Ranking nanobody variants against a DUF3617 domain-containing protein

The starting design was a 116-residue nanobody (VHH) that sat against a DUF3617 domain-containing protein from Alphaproteobacteria, using all three CDR loops and a little of its framework. The structures and outcomes here were computed rather than measured, so every effect on binding is a prediction.

Target sequence: MFNMSRSTGLYFLLSCGGLLLTSQAHAFDLNGAWATGADQCSKIFVKKGDKISFAQFSEEFGRGFVVDGNDVRGKTERCTITSRKETGDTIDFQAACASEIMATSTNLRLKILDANSVSRIFTDPAFAGMELTFYRCSM

Starting nanobody: EVQLVESGGGLVQPGRSLTLSCAASGFIIEFVFMGWYRQAPGKQRELVAAILLGPTNYADSVKGRFTISRDNAKNSIYLQMNSLRPEDTALYYCAAAYGSYAKLYWGQGTQVTVSS

Folding the sequences together gives this model.
């Protein structure tokens, strides 16, 4: 019978899940602006064209960072990601960071909470395993 | 310019209490990791207590005796130290994770000496 034999063969090929393989090949997209509160985004950031920068008094409303590829900008520091490893819901970075007075290498850990929120996990024992949640800004 | 200034250290008898203060300037502490650390003679600097937003954390050796708090209006953190012991003798430092990614800023420290 045409329907049964043809459908069975095609069913096996579809179950191989080529769609699942393609969706697992790519890292979580961190590009854009992130803030300690979603309602703080317009007070922390200013967008001119495609460029996002920090508002003058942003620190009064919260903290944030802007990701553009391997470039991560805070208010007072700029980091370049030198390596990235994503394991489950955790992203580990190595980064070279600089401010006006120093440059350093550091490890950064983020936990993906959902598509629009991540937690920075402080891995240095000096920070006692505390976390800081950031929310994606729609900018 | 970022500054952290500790105060409130001194000589106290075992079992007594002491309150340390840390006034911050050059940044707003509300959204910044803040902590108290101590270094006894011949030992490594160790975490005592930390606060980030509301959540706090403590070293096991001080749980139930020490309390960290933050006053955003005074841009300051405090360490209430109760039931002090000789092993609490150390130079106590205030620290802040100012800057987004890796740097702790340190105060000069305030000495706490617990002795009979």
């Amino acid at each position: 019978m045409f329907n049964m034999s043809r459908s069975t063969g095609l069913y096996f090929l579809l179950s191989c899940g080529g769609l699942l393989l393609t969706s697992q090949a790519h890292a979580f997209d961190l590009n854009g602006a992130w803030a300690t509160g979603a309602d703080q985004c317009s007070k922390i950031f200013v967008k001119k064209g495609d460029k996002i920068s920090f508002a003058q008094f942003s620190e009064e409303f919260g903290r944030g960072f802007v990701v553009d590829g391997n470039d991560v900008r805070g208010k007072t520091e700029r980091c370049t990601i030198t390596s990235r490893k994503e394991t489950g819901d955790t992203i580990d970075f190595q980064a070279a960071c600089a401010s006006e007075i120093m440059a350093t290498s550091t490890n950064l850990r983020l936990k993906i909470l959902d598509a629009n929120s991540v937690s920075r996990i402080f891995t240095d024992p000096a920070f006692a395993g505390m976390e800081l949640t950031f929310y994606r800004c729609s900018m | 310019e970022v500054q952290l200034v500790e105060s409130g250290g001194g000589l106290v008898q075992p079992g007594r209490s002491l309150t340390l203060s840390c006034a911050a300037s050059g940044f707003i502490i509300e959204f910044v990791f803040m902590g108290w650390y101590r270094q006894a003679p011949g030992k490594q600097r160790e975490l005592v207590a930390a606060i980030l937003l509301g959540p706090t954390n403590y070293a096991d050796s001080v749980k139930g005796r020490f309390t960290i708090s933050r006053d955003n209006a005074k841009n300051s953190i405090y360490l209430q130290m109760n039931s002090l012991r000789p092993e609490d003798t150390a130079l106590y430092y205030c620290a802040a994770a100012y800057g987004s990614y890796a740097k702790l800023y340190w105060g000069q420290g305030t000495q706490v000496t617990v002795s009979s």

Residues are numbered sequentially along each chain, without an antibody numbering scheme. In CDR1, Ile28 lay against target Glu59 and Glu60, while Phe31 covered target Phe61, Gly62 and Arg63. Binder Phe33, Ala97 and Leu104 gathered around Phe127 in a target loop, and binder Tyr37 and Asn57 hydrogen-bonded to that loop's backbone. Leu52 of CDR2 rested on target Met130 and Leu132, and the CDR3 backbone formed hydrogen bonds with target Arg63, Glu77 and Arg120. Each trial was built on and compared with the best design so far, called the parent sequence.

Trial 1 changed Phe33 to Ala in CDR1, which was predicted to be harmful. The phenyl ring had rested against target Phe127 and Met130, and without it the nanobody could not be placed reliably. A lone methyl group was probably too small to cover these hydrophobic side chains.

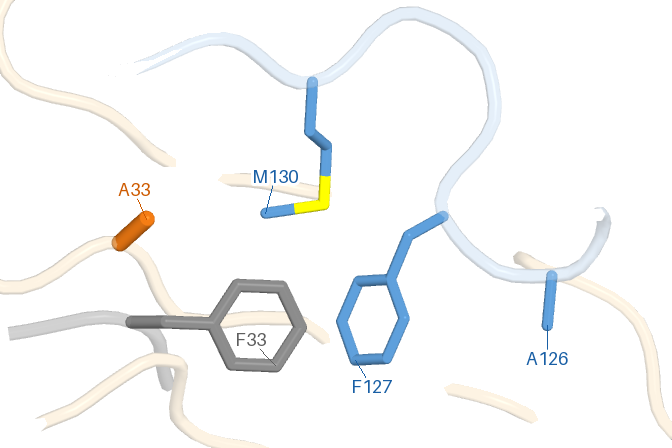
Phe33 to Ala near target Ala126, Phe127 and Met130, with the old side chain in gray, the new one in orange and the target's residues in blue. Throughout, dashed lines are the polar contacts of just the one model drawn; the text follows the consensus of the predictions, so the two can differ.

Trial 2, Val32 to Lys in CDR1, was expected to reduce affinity. The valine had only grazed target Arg63, and the variant had no well-defined binding mode. Putting a positive charge near an arginine may have been unfavorable, but so faint a contact did not settle the cause.

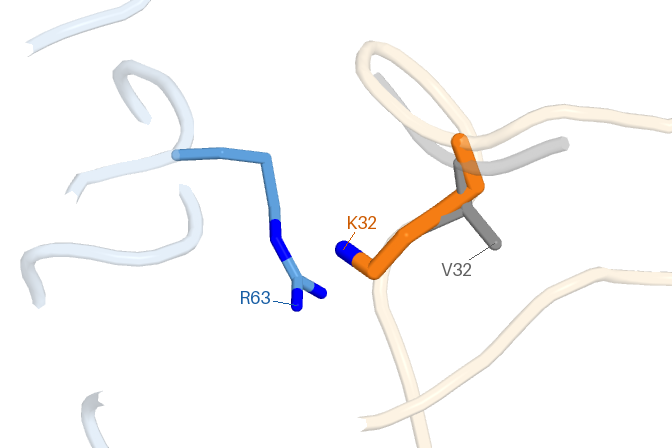
Val32 to Lys beside target Arg63.

In trial 3, changing Ser100 to Tyr in CDR3 was predicted to be harmful. The serine had hydrogen-bonded to target Glu77 through its backbone, while the tyrosine variant gave no dependable complex. Tyrosine can make the same backbone bond, so the likelier difficulty was fitting its long, rigid ring into this site.

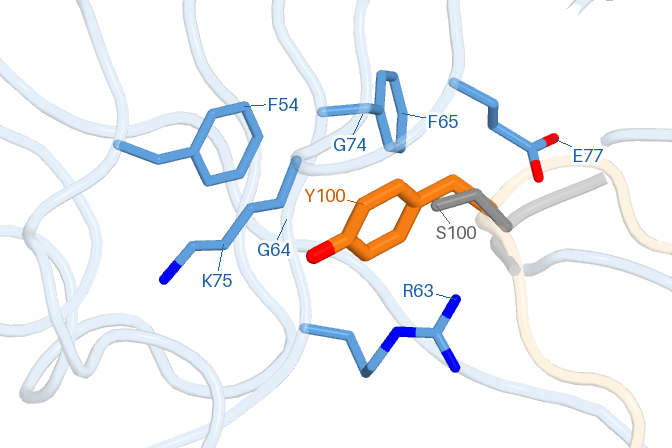
Ser100 to Tyr among target Phe54, Arg63, Phe65, Lys75 and Glu77.

Leu52 to Asn in CDR2 made up trial 4, and it lowered the expected affinity. Leucine had met target Met130 and Leu132, and with asparagine the nanobody's position became uncertain. The two side chains are of broadly similar size, which suggested a cost from putting a water-loving amide against a greasy surface.

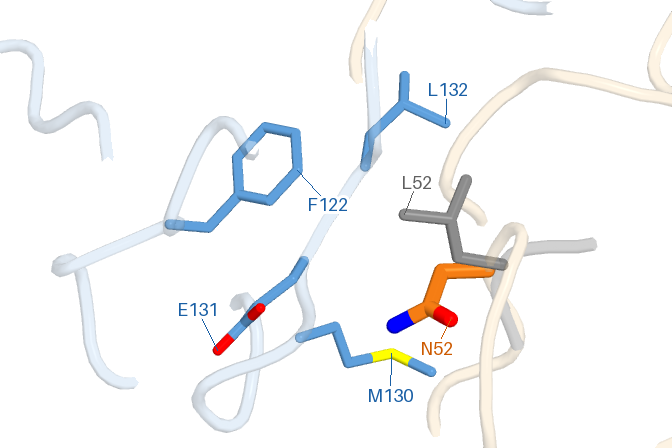
Leu52 to Asn, overlaid on the parent's pose, with target Phe122, Met130, Glu131 and Leu132.

Trial 5 took Phe31 to Gln in CDR1, a change predicted to be harmful. The ring had lain across target Phe61, Gly62 and Arg63, and no trustworthy arrangement emerged for the variant. A flat aromatic face can cover the exposed backbone at a glycine and lie along an arginine, which a flexible, polar glutamine probably did less well.

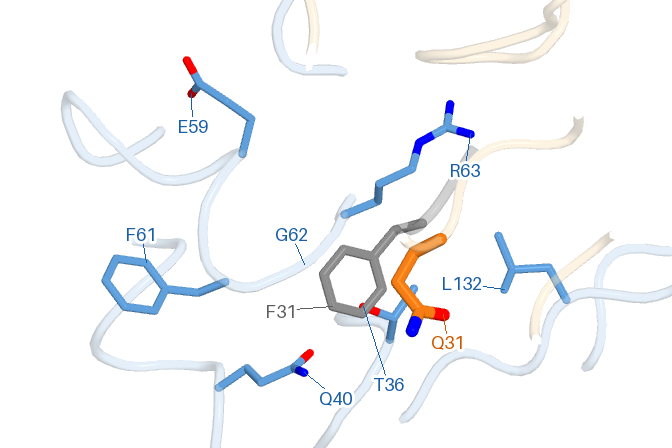
Phe31 to Gln, overlaid on the parent's pose, with target Thr36, Phe61, Gly62, Arg63 and Leu132.

Trial 6 changed Ser100 to Ile and was expected to enhance affinity. Isoleucine kept the backbone hydrogen bond to target Glu77, added one to Arg120, and nestled against Val72, Arg73, Gly74, Glu77 and Cys79. Next door, binder Tyr101 gained contact with target Thr104. Taken with the tyrosine result, this suggested a partly hydrophobic pocket that serine underfilled and that suited a branched aliphatic group better than a large ring. This variant became the parent sequence.

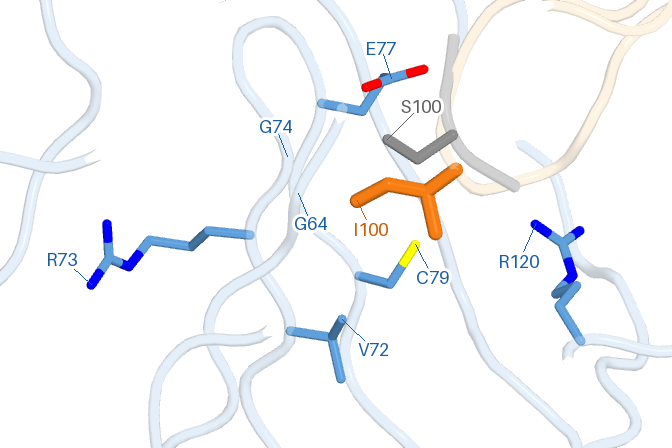
Ser100 to Ile with target Val72, Arg73, Gly74, Glu77, Cys79 and Arg120.

Trial 7 combined Ile28 to Leu, Val32 to Glu and Phe33 to Thr in CDR1, and the set was predicted to be very harmful. In the parent, Ile28 touched target Glu59 and Glu60 and made a backbone hydrogen bond to Arg63. Binder Val32 brushed that same arginine, and Phe33 met target Phe127 and Met130. The variant could not be positioned with confidence. Lost hydrophobic cover at position 33 would fit the alanine result, but the blame could not be assigned to one change.

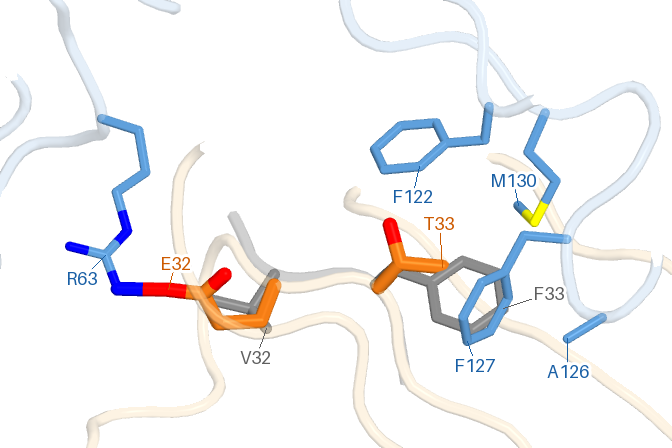
Phe33 to Thr and Val32 to Glu near target Arg63, Phe122, Phe127 and Met130.

In trial 8, the CDR3 changes Ala97 to Ile, Lys103 to His and Leu104 to Trp were together expected to reduce affinity sharply. Ala97 and Leu104 had both touched target Phe127, and Lys103 had leaned on target Met102. No reliable complex remained to inspect. Enlarging two side chains around the same ring may have crowded it, although this trial alone could not separate the changes.

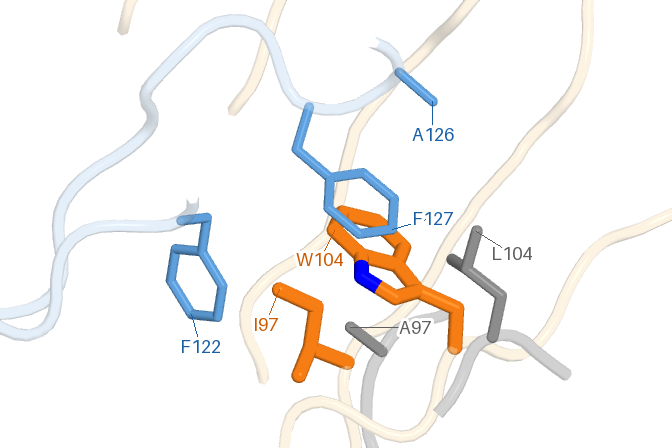
Leu104 to Trp and Ala97 to Ile beside target Phe122, Ala126 and Phe127.

Trial 9, Phe33 to Met, was predicted to be harmless, ranking about level with the parent. Methionine kept the contacts with target Phe127 and Met130 and also reached Phe122. Elsewhere, binder Ala50 gained contact with target Phe127, binder Tyr98 met target Arg63, and binder Asn57 bonded to the backbone of target Ala126. In exchange, binder Phe31, Tyr37 and Leu53 lost their packing against target Phe61, Ala126 and Leu132, respectively. Position 33 thus seemed to need enough nonpolar surface, but not necessarily an aromatic ring. The change was not carried forward.

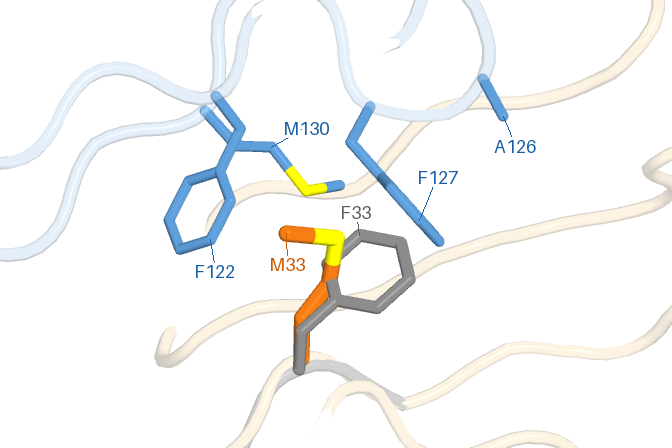
Phe33 to Met with target Phe122, Ala126, Phe127 and Met130.

Changing Ile100 to Pro in trial 10 brought a large drop in expected affinity. Isoleucine had occupied the site around target Val72 and Cys79 while its backbone bonded to Glu77 and Arg120, and the proline variant found no convincing placement. Proline has no backbone NH to donate and restricts a loop's shape, so it could have upset both the hydrogen bonding and the packing.

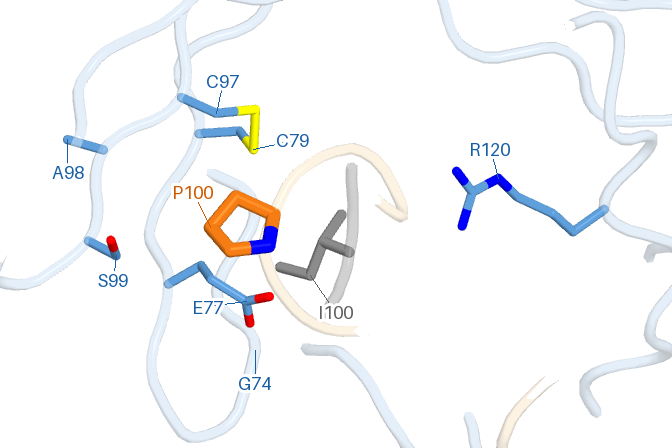
Ile100 to Pro, overlaid on the parent's pose, with target Gly74, Glu77, Cys79, Cys97 and Arg120.

Trial 11 changed Gly99 to Ala in CDR3 and was predicted to be strongly harmful. The glycine had made only glancing contact with target Glu77 and Arg120, yet adding a methyl group left the binding mode unresolved. Those contacts did not explain so large an effect. The loop may have needed backbone angles that favor glycine, or lacked room for a side chain.

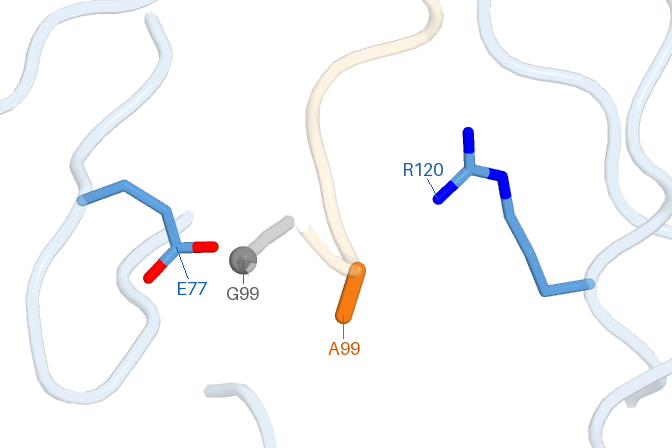
Gly99 to Ala near target Glu77 and Arg120.

Gly99 to Ser, in trial 12, was expected to reduce affinity greatly. A hydroxyl could in principle have bonded to the charged target residues that glycine skimmed, but again no dependable complex formed. With small polar and nonpolar replacements both faring badly, a constraint on space or backbone shape looked more likely than one on polarity.

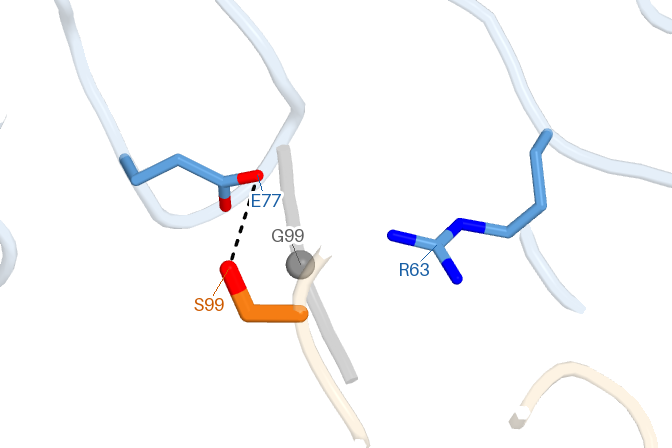
Gly99 to Ser near target Arg63 and Glu77.

Trial 13 made the change Ala97 to Ile on its own, and it was predicted to be very harmful. Alanine's methyl group had sat against target Phe127, whereas the isoleucine variant could not be placed with any certainty. The gap was probably too tight for a branched side chain. This change was enough to give a loss like that in trial 8, though that did not clear the other changes made there.

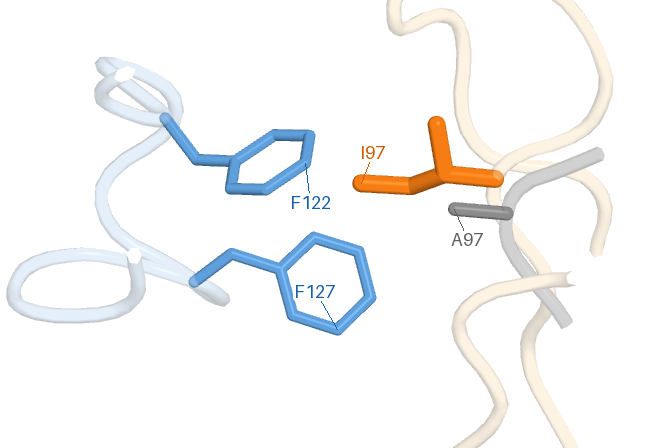
Ala97 to Ile beside target Phe122 and Phe127.

In trial 14, Tyr101 to Ser in CDR3 was expected to enhance affinity greatly. Tyrosine had touched target Glu77, Cys97, Met102 and Thr104 and hydrogen-bonded to Ser99. Serine instead made backbone hydrogen bonds to target Glu77 and Thr106, added a side-chain bond to Glu77, and sat against Cys97 and Thr106. Binder Ile100 lost its packing against Glu77. The smaller residue plausibly let the loop settle against the target's polar groups, gaining well-aligned hydrogen bonds that outweighed the ring's contacts. This variant became the parent sequence.

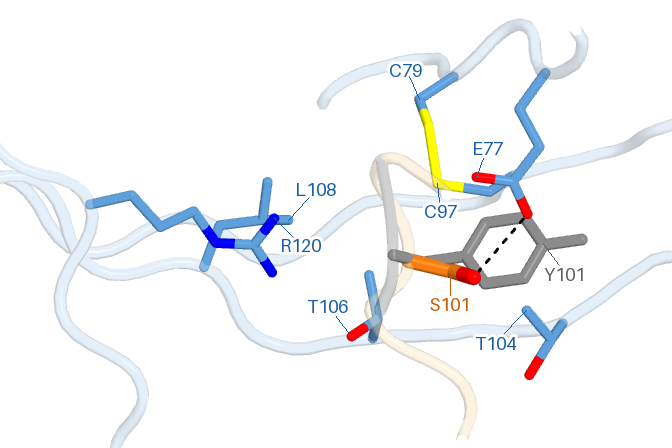
Tyr101 to Ser with target Glu77, Cys79, Cys97, Thr104 and Thr106.

Trial 15 joined Phe33 to Pro, Pro55 to Lys and Lys103 to Tyr, one in each CDR, and the combination was predicted to be helpful. Pro33 kept contact with target Phe127 and traded Met130 for Phe122. Lys55 lay against target Met130, which the old proline had scarcely reached, and Tyr103 added target Thr104 to the existing Met102 contact. Binder Phe31 exchanged target Phe61 for Thr36 and Leu132. In the framework, Leu47 picked up target Ala126, while Tyr37 lost both its packing and its hydrogen bond there.

Proline's ring and lysine's hydrocarbon stem may have shared the nonpolar cover that phenylalanine once gave, but no change was tested alone, so none could take the credit. All three were carried into the parent sequence.

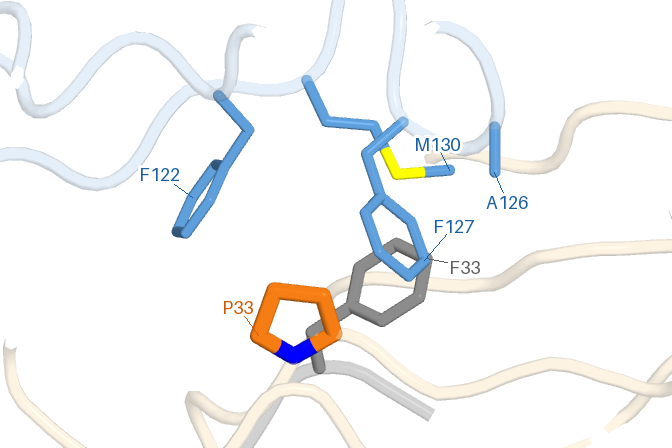
Phe33 to Pro with target Phe122, Ala126, Phe127 and Met130.

Trial 16 changed Leu104 to Phe in CDR3 and left the expected affinity about the same. Phenylalanine retained leucine's contact with target Phe127 and also touched Asp124. A nonpolar ring probably had little to gain beside a carboxylate. The parent sequence kept its leucine.

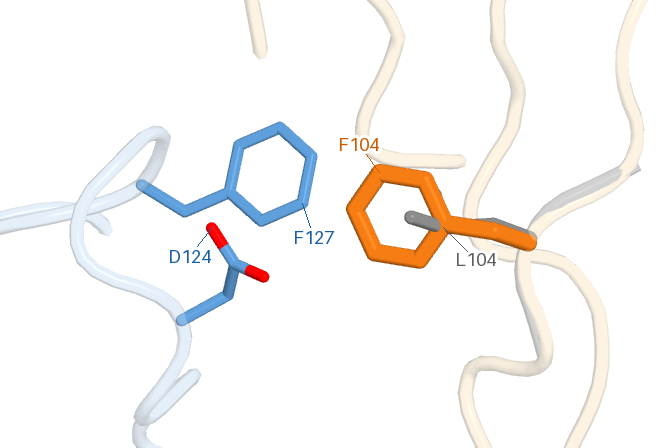
Leu104 to Phe beside target Asp124 and Phe127.

Thr56 to Pro in CDR2, trial 17, was predicted to be harmless, with no clear gain. Both residues only skirted target Met130, so this position seemed peripheral and its backbone tolerant of proline. Threonine stayed in the parent sequence.

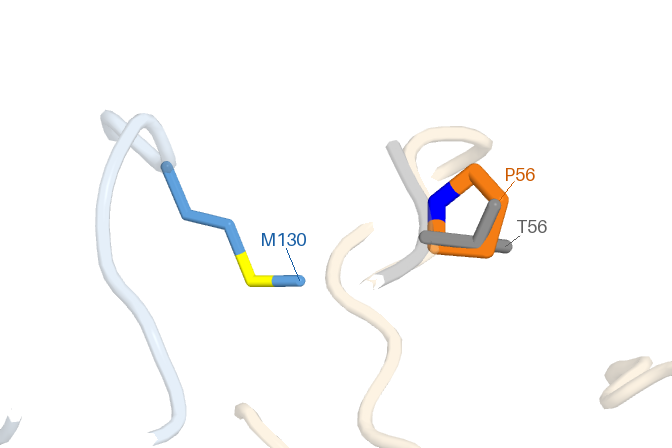
Thr56 to Pro near target Met130.

Trial 18 combined Leu52 to Pro in CDR2 with Leu104 to Ile and Tyr105 to Phe in CDR3, and was expected to reduce affinity substantially. Pro52 still touched target Met130 but lost Phe122, Ile104 stayed on target Phe127, and Phe105 did not maintain tyrosine's contact with target Ile101. Although binder Ser101 gained packing against target Thr106, binder Lys55 came away from Met130, and binder Asn57 lost its hydrogen bonds to the backbone of target Ala126 and Ala128. The losses along CDR2 suggested that proline had distorted that loop, but the CDR3 changes may also have contributed. None was kept.

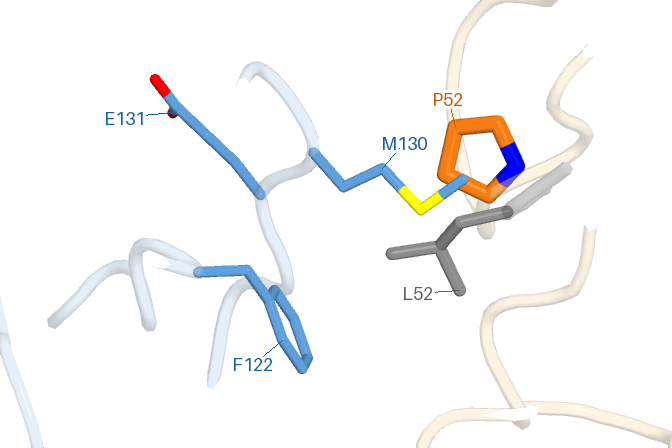
Leu52 to Pro with target Phe122, Met130 and Glu131.

The best design overall was the one from trial 15, which ranked far above the start and had a confidently predicted interface. It carried Phe33 to Pro, Pro55 to Lys, Ser100 to Ile, Tyr101 to Ser and Lys103 to Tyr.

Final nanobody: EVQLVESGGGLVQPGRSLTLSCAASGFIIEFVPMGWYRQAPGKQRELVAAILLGKTNYADSVKGRFTISRDNAKNSIYLQMNSLRPEDTALYYCAAAYGISAYLYWGQGTQVTVSS

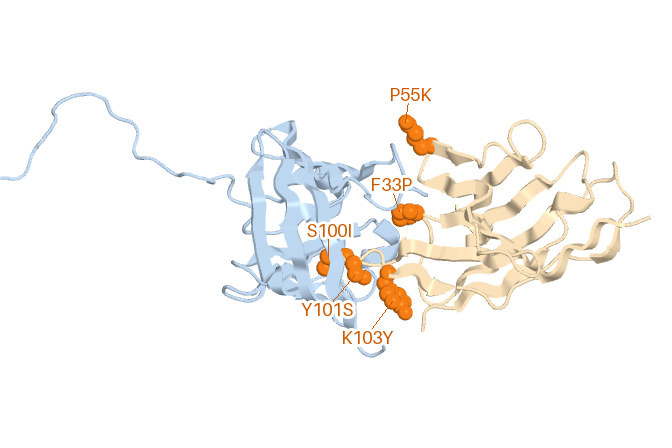
The whole final complex, with the target in pale blue, the binder in pale orange and the side chains that differ from the start as orange spheres.

For this target, the predictions favored a closely fitted CDR3. That meant glycine at binder position 99, a branched aliphatic isoleucine at 100 against target Val72, Cys79 and Leu108, and a small, hydrogen-bonding serine at 101. The backbone of those last two residues engaged target Glu77, Thr106 and Arg120. Farther along, binder Tyr103 covered target Met102 and Thr104, and binder Tyr105 met target Ile101.

They also favored nonpolar cover for target Phe122, Phe127 and Met130, supplied by a small alanine at binder position 97, leucine at 52, and leucine or phenylalanine at 104. Position 33 accepted phenylalanine or methionine, or proline in the company of Lys55 and Tyr103. In the best model, binder Asn57 held the backbone of that target loop, and an aromatic Phe31 lay over target Gly62 and Arg63.

The changes to avoid, by these predictions, were polar amides at binder positions 31 and 52, lysine at 32, alanine at 33, added bulk at 97, even a small side chain at 99, and tyrosine or proline at 100. Proline at 52 was also suspect, though it was seen only alongside other changes.